# Substitutions in a minibinder against a bacterial cytoplasmic protein

The site on this target, a bacterial cytoplasmic protein, posed a mixed chemical problem. Its exposed aliphatic and aromatic side chains lay among lysines, arginines and loops with polar backbone groups. Covering such a surface means displacing water, which is favorable over hydrocarbon but costly wherever a polar group is left without a partner.

Target sequence: MGKRRPKETPSYLNFDEEAYSWKPDVDYKKYPELYRVGRGEQGVLICEPYKSEIGQFWRFKTEAIAEESSSKIYDLFLGYVNKQDFVGADMARKYLQMGFTRARRYANYRGGKKYDKENEYQLLERGTGQKEKAEAAEVFYVKWKLAESNEIYAQMKQYWKKRIG

Starting minibinder, 86 residues: QEDDEDQPSLEDLAEIVLIIDFLRDLMVERGISPEDLEAVKRMIRELPEGARELDIEFLKDFFLPDLSDEEFARLLKQFQREQEAQ

Backbone model:
Amino acid sequence: MGKRRPKETPSYLNFDEEAYSWKPDVDYKKYPELYRVGRGEQGVLICEPYKSEIGQFWRFKTEAIAEESSSKIYDLFLGYVNKQDFVGADMARKYLQMGFTRARRYANYRGGKKYDKENEYQLLERGTGQKEKAEAAEVFYVKWKLAESNEIYAQMKQYWKKRIG
Amino acid sequence: QEDDEDQPSLEDLAEIVLIIDFLRDLMVERGISPEDLEAVKRMIRELPEGARELDIEFLKDFFLPDLSDEEFARLLKQFQREQEAQ
């Protein structure tokens, strides 16, 4: 018979350890119920084996690379959906979203950097980025929105968020 | 042909760990579980090649999305001052 952890933390820090988000030690194919959707790209760097299965194809350096990358990741997404593997599908969706947000940052900022470490992290000027990154971002955006609009994925996501989180 | 703009250096990753430590209380206050922060730090220490998506800008978007770029820049400046004081 285990003891419960005391509830001594302030209310704004009070969270349930059983509702803990993502863990690097978990095999999410074996324990998918431990996966949480979260916000945006949250969890994308942690959840194995999907991070390794999907992340190896994630690239955005040029439009041509982004086209190949986003197409491959979108094929993985559809494969996960067809296998009723929500965690895989949601992880693939997160990688498509991250391709968009990352490439757009590089399109807007030289080297993708918003902060100048050598000058007290002063904000760098927009409009210094690379135009080909905007094309890469658009390629990822299209695939990301196709994934989001997939009816089977959307139904699985709604169910997951209601029952698991 | 591929350059390094898509992958952080070991020095960049080490800085990320220090920034996470500096911002820990703020991130927890904003609802980030302490275990998620330790998981990222552990990944960096044990499998740095698996952290290639991580940079300062992603850290803000991932853990502190409601903070403005200006607010985050001020935190980074404060981080730098504290590192130099040690």

Nothing was measured at the bench, and all structures and effects on binding were a model's predictions. In each trial, a script made substitutions in the parent, meaning the highest-ranked binder up to that point.

## Trial 1: methionine 43 to tyrosine

Changing methionine 43 to tyrosine was strongly disfavored by the calculation. Met43, in binder helix 2, had only grazed target Leu45 and Lys51, and the variant could not be placed reliably. A rigid ring may have needed more room than the flexible methionine.

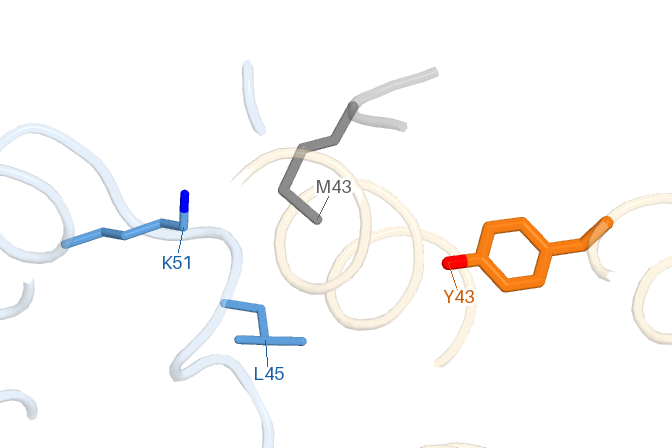
Methionine 43 to tyrosine, overlaid on the parent's pose, with the old side chain gray, the new one orange, and target Leu45 and Lys51 blue. These views use one predicted model apiece and draw its polar contacts as dashes; the text goes by what most predictions agree on, which may be fewer bonds.

## Trial 2: aspartate 69 to phenylalanine

Computed binding went down sharply with aspartate 69 to phenylalanine. In helix 4, the aspartate had formed a salt bridge with target Lys114 and rested against Leu123. The variant had no dependable binding mode, plausibly because the ring added bulk while removing the lysine's charge partner.

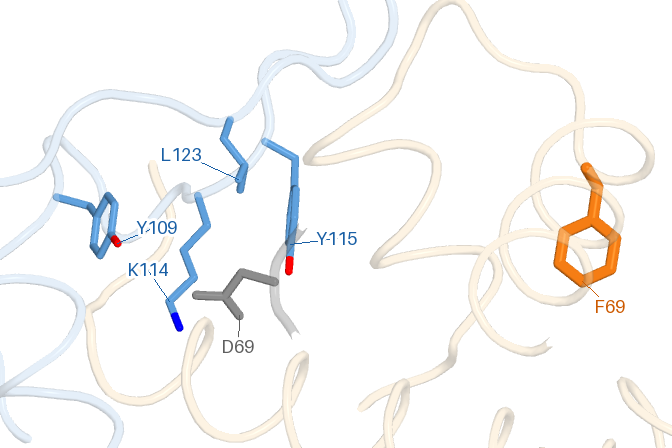
Aspartate 69 to phenylalanine, overlaid on the parent's pose near target Lys114, Tyr115 and Leu123.

## Trial 3: phenylalanine 72 to arginine

Phenylalanine 72 to arginine ranked far lower than the parent. The helix 4 phenylalanine had lain against target Tyr115, and with arginine the complex became uncertain. A flexible cation was probably a poor replacement for an aromatic surface, especially near target Lys114.

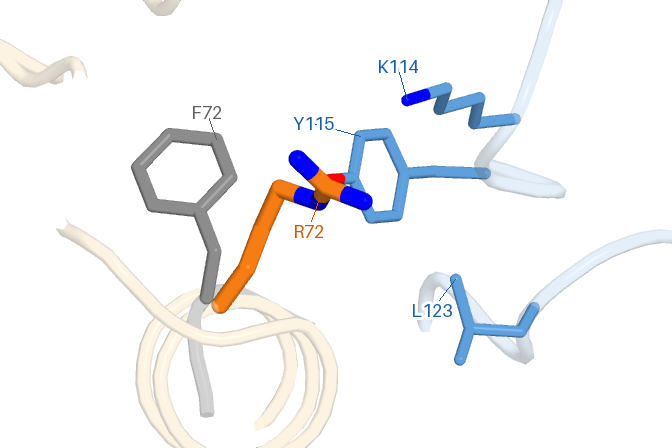
Phenylalanine 72 to arginine, overlaid on the parent's pose beside target Lys114, Tyr115 and Leu123.

## Trial 4: aspartate 3 to isoleucine, phenylalanine 72 to leucine

Together, aspartate 3 to isoleucine and phenylalanine 72 to leucine were predicted to impair binding. Loop position 3 had no lasting target contact in either form, and Leu72 still reached target Tyr115. Elsewhere, binder Asp6 gained a backbone hydrogen bond to target Tyr106, while binder Glu53 lost its contacts with target Tyr95 and Met98. The binder may have shifted, although neither substitution could be blamed alone.

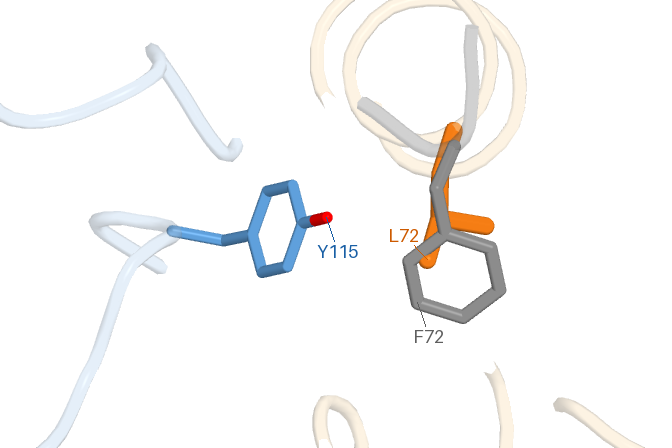
Phenylalanine 72 to leucine beside target Tyr115.

## Trial 5: phenylalanine 58 to valine

With phenylalanine 58 changed to valine, computed binding fell steeply. From helix 3, the ring had covered a hydrophobic patch formed by target Val44, Leu45 and Met98. Valine was probably too short to span it, and the model found no convincing fit.

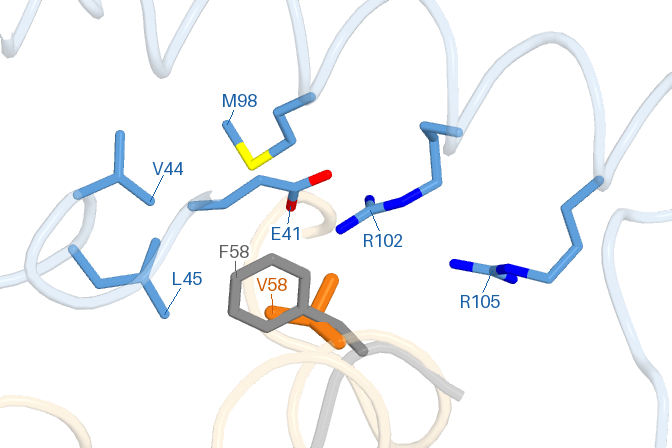
Phenylalanine 58 to valine, overlaid on the parent's pose at target Val44, Leu45 and Met98.

## Trial 6: valine 40 to isoleucine

The calculation favored valine 40 to isoleucine, and this variant became the parent. A marginal contact between helix 2 and target Ile46 became proper packing, suggesting that the extra carbon filled a gap. Binder Asp6 also gained contact with target Arg59, while binder Arg42 lost its salt bridge to target Asp25 and binder Ala73 parted from target Leu123.

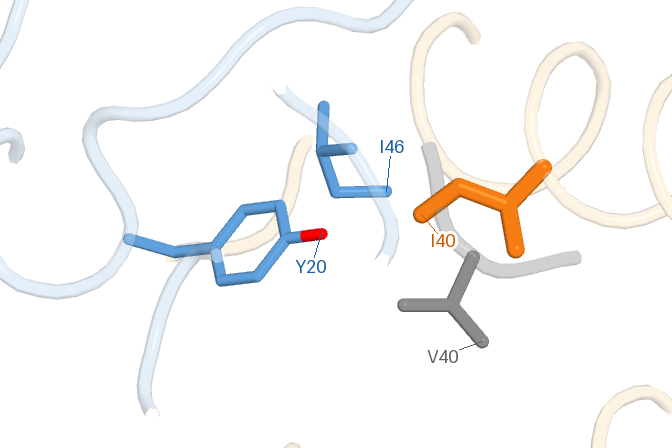
Valine 40 to isoleucine near target Tyr20 and Ile46.

## Trial 7: phenylalanine 62 to asparagine

Phenylalanine 62 to asparagine was predicted to improve binding greatly and was carried forward. The helix 3 ring had lain across target Tyr20, Gln42, Gly43, Leu45 and Ile46. Asparagine instead hydrogen-bonded to target Tyr20 and the Gly43 backbone, and used its own backbone to bond to target Gln42.

Binder Arg30 also gained a backbone-to-backbone hydrogen bond with target Tyr20, and binder Asp36 met target Pro24. The small amide probably satisfied polar groups that the ring had merely covered, so extensive packing alone was a poor guide here.

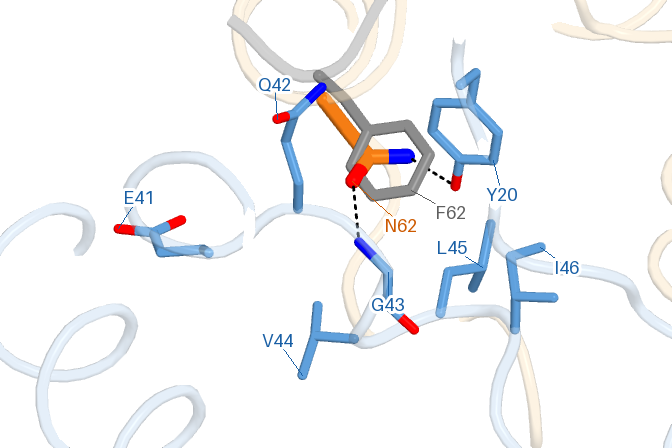
Phenylalanine 62 to asparagine among target Tyr20, Gln42, Gly43, Leu45 and Ile46.

## Trial 8: arginine 30 to lysine, proline 65 to glutamate

Pairing arginine 30 to lysine with proline 65 to glutamate ranked far lower. Arg30 in helix 1 had contacted target Phe15 and the Tyr20 backbone, while the binder's loop residue Pro65 had leaned on target Arg39. No trustworthy complex emerged. Losing arginine's reach or proline's backbone restraint could have mattered, but the two were not separated.

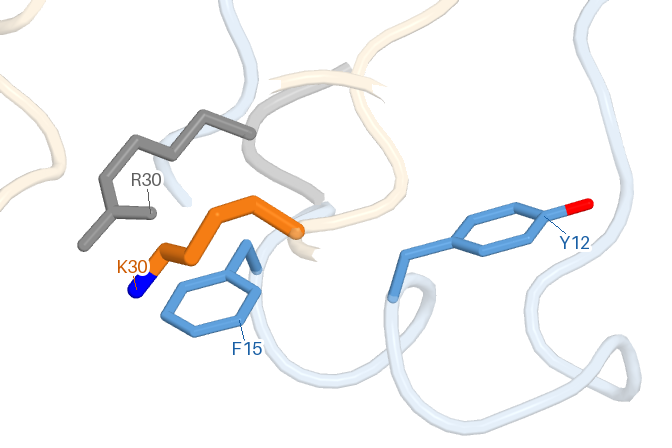
Arginine 30 to lysine, overlaid on the parent's pose near target Tyr12 and Phe15.

## Trial 9: glutamate 5 to aspartate

Shortening glutamate 5 to aspartate was heavily disfavored. This loop glutamate had touched target Lys61 and formed a salt bridge with Lys133. Aspartate kept the charge but perhaps could not carry it far enough, though the variant's placement was too uncertain to tell.

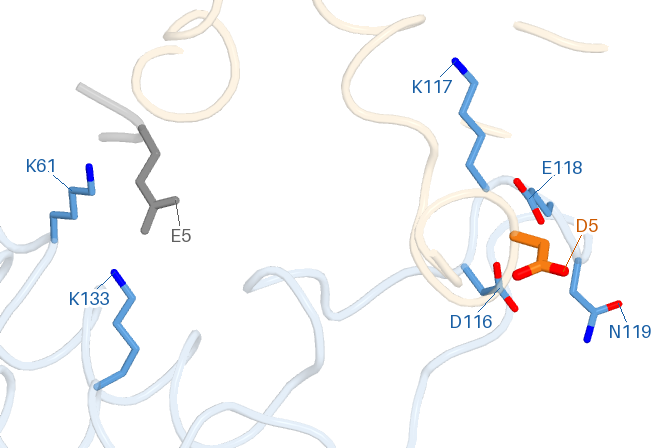
Glutamate 5 to aspartate, overlaid on the parent's pose near target Lys61 and Lys133.

## Trial 10: arginine 52 to lysine

Arginine 52 to lysine sent computed binding far down. Despite the like charge of nearby target Arg59, this loop arginine had packed against target Trp58 and hydrogen-bonded to the Gly55 backbone. Lysine only skimmed that surface, and binder Glu5, Asp6 and Asp36 also lost interactions. Arginine's flat guanidinium group apparently supplied something that charge alone could not.

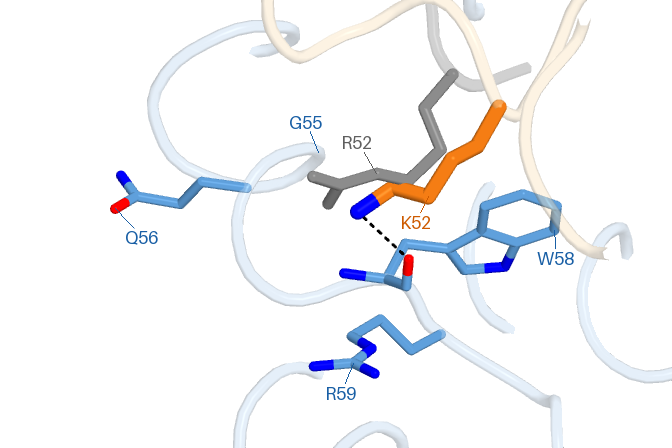
Arginine 52 to lysine beside target Gly55, Gln56, Trp58 and Arg59.

## Trial 11: phenylalanine 72 to leucine

On its own, phenylalanine 72 to leucine was predicted to impair binding severely. Without the ring against target Tyr115, the model could not settle on an orientation. Since leucine is also hydrophobic, the result suggested a need for aromatic size or shape.

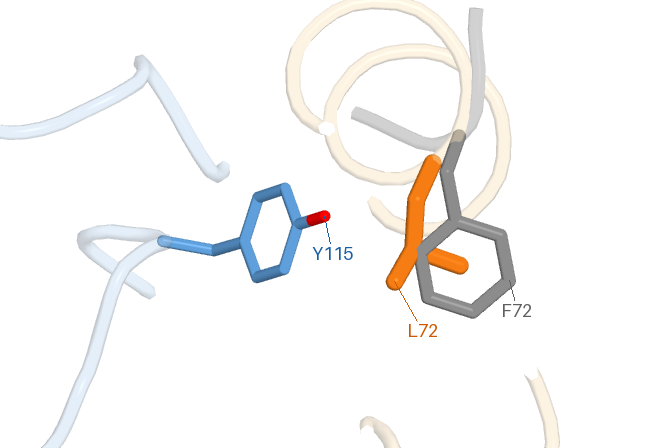
Phenylalanine 72 to leucine, overlaid on the parent's pose against target Tyr115.

## Trial 12: arginine 52 to alanine, glutamate 53 to proline

The variant combining arginine 52 to alanine and glutamate 53 to proline ranked lower. Ala52 made no persistent target contact. Pro53 retained packing with target Trp58 and Met98 and a backbone hydrogen bond to target Arg102, and added contact with target Leu45. However, it lacked glutamate's salt bridge to target Lys51 and hydrogen bond to Tyr95. Losses at either loop position could have explained the decline.

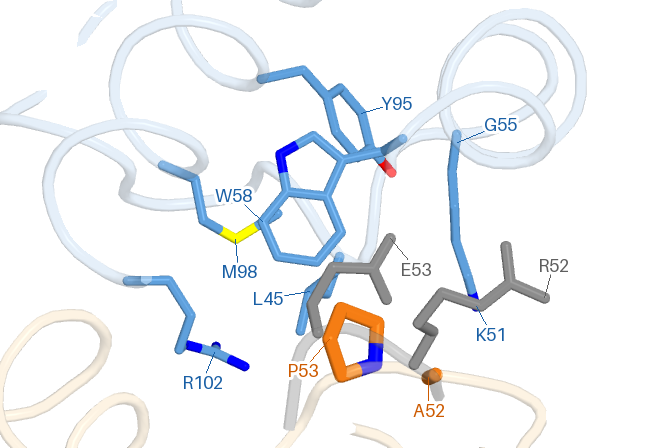
Arginine 52 to alanine and glutamate 53 to proline near target Lys51, Trp58, Tyr95 and Arg102.

## Trial 13: glutamate 70 to phenylalanine

The calculation strongly disfavored glutamate 70 to phenylalanine. This helix 4 glutamate had simply rested against target Leu123, yet the variant could not be positioned with confidence. That contact did not explain so large an effect.

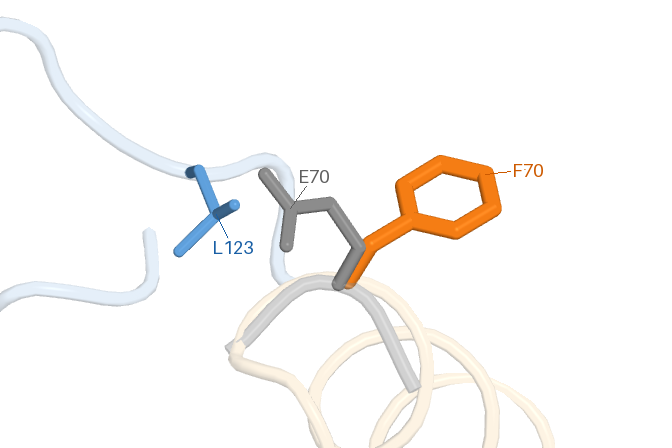
Glutamate 70 to phenylalanine, overlaid on the parent's pose beside target Leu123.

## Trial 14: aspartate 55 to arginine

Computed binding dropped steeply on changing aspartate 55 to arginine. The loop aspartate had formed salt bridges with target Arg102 and Arg105. Reversing its charge presumably turned attraction into repulsion, and the predicted complex was no longer reliable.

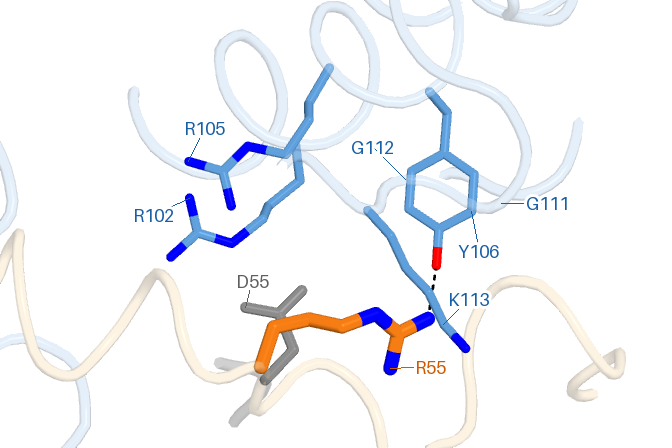
Aspartate 55 to arginine near target Arg102, Arg105 and Tyr106.

## Trial 15: serine 33 to asparagine, aspartate 36 to valine

Computed binding went up with serine 33 to asparagine plus aspartate 36 to valine, and both entered the parent. Loop position 33 stayed peripheral, brushing target Lys23 and now Glu18. In helix 2, Asp36 had paired with target Lys23 and touched Pro24, but sat near the like charge of target Asp25. Valine packed against target Tyr20 and Ile46 instead.

Binder Ile40 gained contact with target Leu45, while binder Arg30 lost its backbone bond to target Tyr20. Better hydrophobic coverage and less repulsion may have outweighed the losses, although valine's share was not isolated.

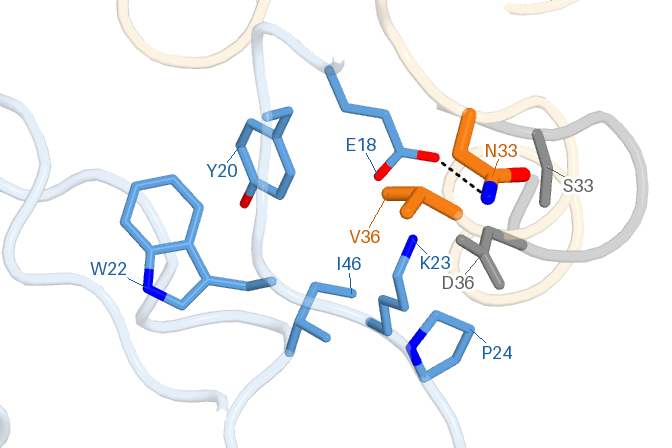
Serine 33 to asparagine and aspartate 36 to valine near target Glu18, Tyr20, Lys23 and Ile46.

## Trial 16: glycine 50 to serine, glutamate 53 to histidine

Glycine 50 to serine with glutamate 53 to histidine was disfavored. In the binder's loop, Ser50 preserved the backbone hydrogen bond to target Lys51. His53 kept most of glutamate's packing but lost its links to target Lys51 and Tyr95, and binder Arg52 came away from target Trp58. The resemblance to the proline variant pointed toward the missing carboxylate, though both trials included another substitution.

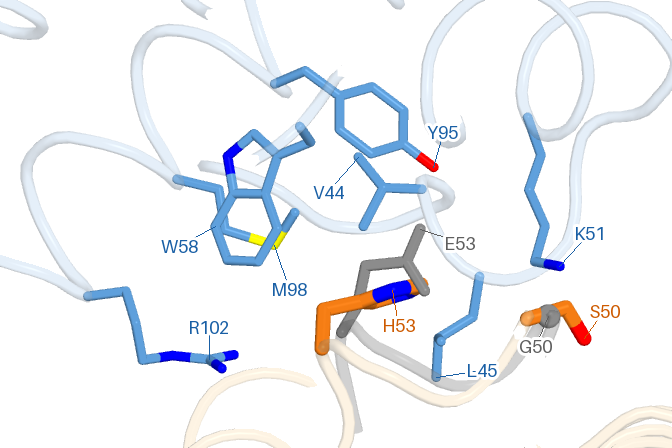
Glycine 50 to serine and glutamate 53 to histidine near target Lys51, Trp58, Tyr95 and Met98.

## Trial 17: methionine 43 to tyrosine

Tried in the current parent, methionine 43 to tyrosine ranked far lower. Met43 now packed fully against target Leu45 and Lys51, and tyrosine again left the binding mode unresolved. The same result in two backgrounds supported the idea that the ring fitted poorly.

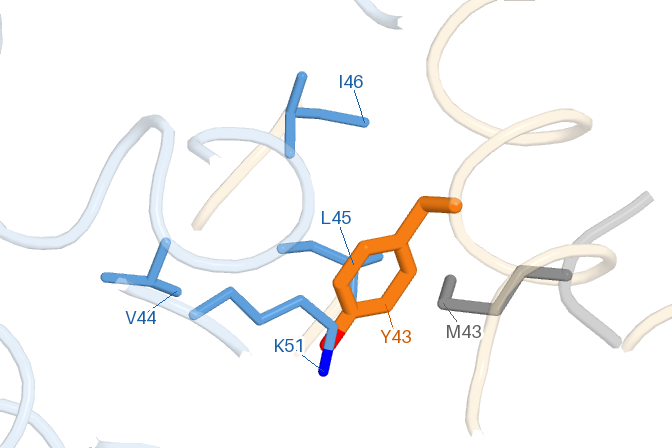
Methionine 43 to tyrosine, overlaid on the parent's pose near target Val44, Leu45, Ile46 and Lys51.

## Trial 18: aspartate 6 to tryptophan, arginine 52 to glutamine

A large loss of binding was predicted for aspartate 6 to tryptophan with arginine 52 to glutamine. The binder's loop residue Asp6 had nestled against target Arg59, Phe60 and Lys61, hydrogen-bonding to the backbone of the latter two, while binder Arg52 had lain against target Trp58. The variant had no clear placement. Tryptophan probably could not reproduce those bonds, but losing the arginine might have been enough by itself.

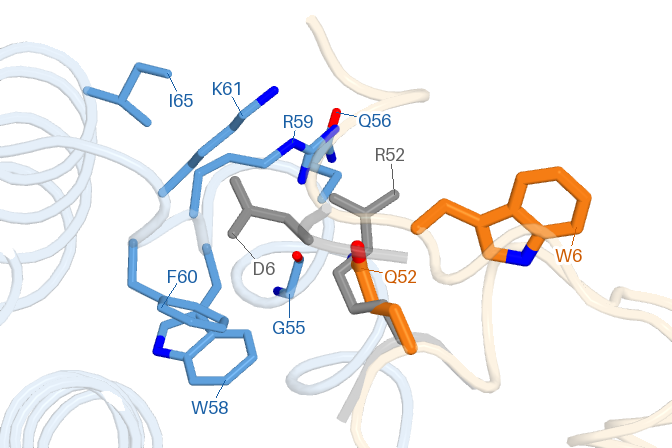
Aspartate 6 to tryptophan and arginine 52 to glutamine, overlaid on the parent's pose near target Trp58, Arg59, Phe60 and Lys61.

## The highest-ranked design

The best design was the variant from trial 15, carrying serine 33 to asparagine, aspartate 36 to valine, valine 40 to isoleucine and phenylalanine 62 to asparagine. It ranked far higher than the start, and its interface was predicted with confidence.

Final sequence: QEDDEDQPSLEDLAEIVLIIDFLRDLMVERGINPEVLEAIKRMIRELPEGARELDIEFLKDNFLPDLSDEEFARLLKQFQREQEAQ

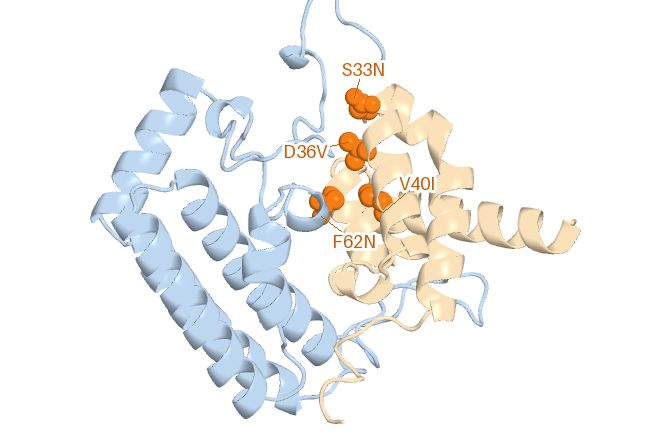
The whole final complex, with the target pale blue, the binder pale orange and side chains that differ from the start as orange spheres.

## What this target wanted from a binder

The predictions favored hydrophobic side chains of particular shapes: phenylalanine at binder position 58 over target Val44, Leu45 and Met98, and another at 72 against target Tyr115. Along helix 2, they favored the nonaromatic Val36, Ile40 and Met43, facing target Tyr20, Leu45 and Ile46. At binder position 62, beside the target's Gln42 loop, a small amide was much preferred to phenylalanine.

Around that core, the favored design met target cations with acids: binder Glu5 with Lys133, Asp55 with Arg102 and Arg105, and Asp69 with Lys114. It also kept binder Arg52 against target Trp58. Support for binder Asp6, Val36 and Glu53 was less direct, since it came from paired substitutions.

The calculation argued against removing or reversing those negative charges, shrinking binder Phe58 or Phe72, and introducing aromatic rings at binder positions 43, 69 or 70. Even conservative replacements, such as aspartate at position 5 or lysine at 52, carried large predicted costs, suggesting that reach and shape needed matching along with charge.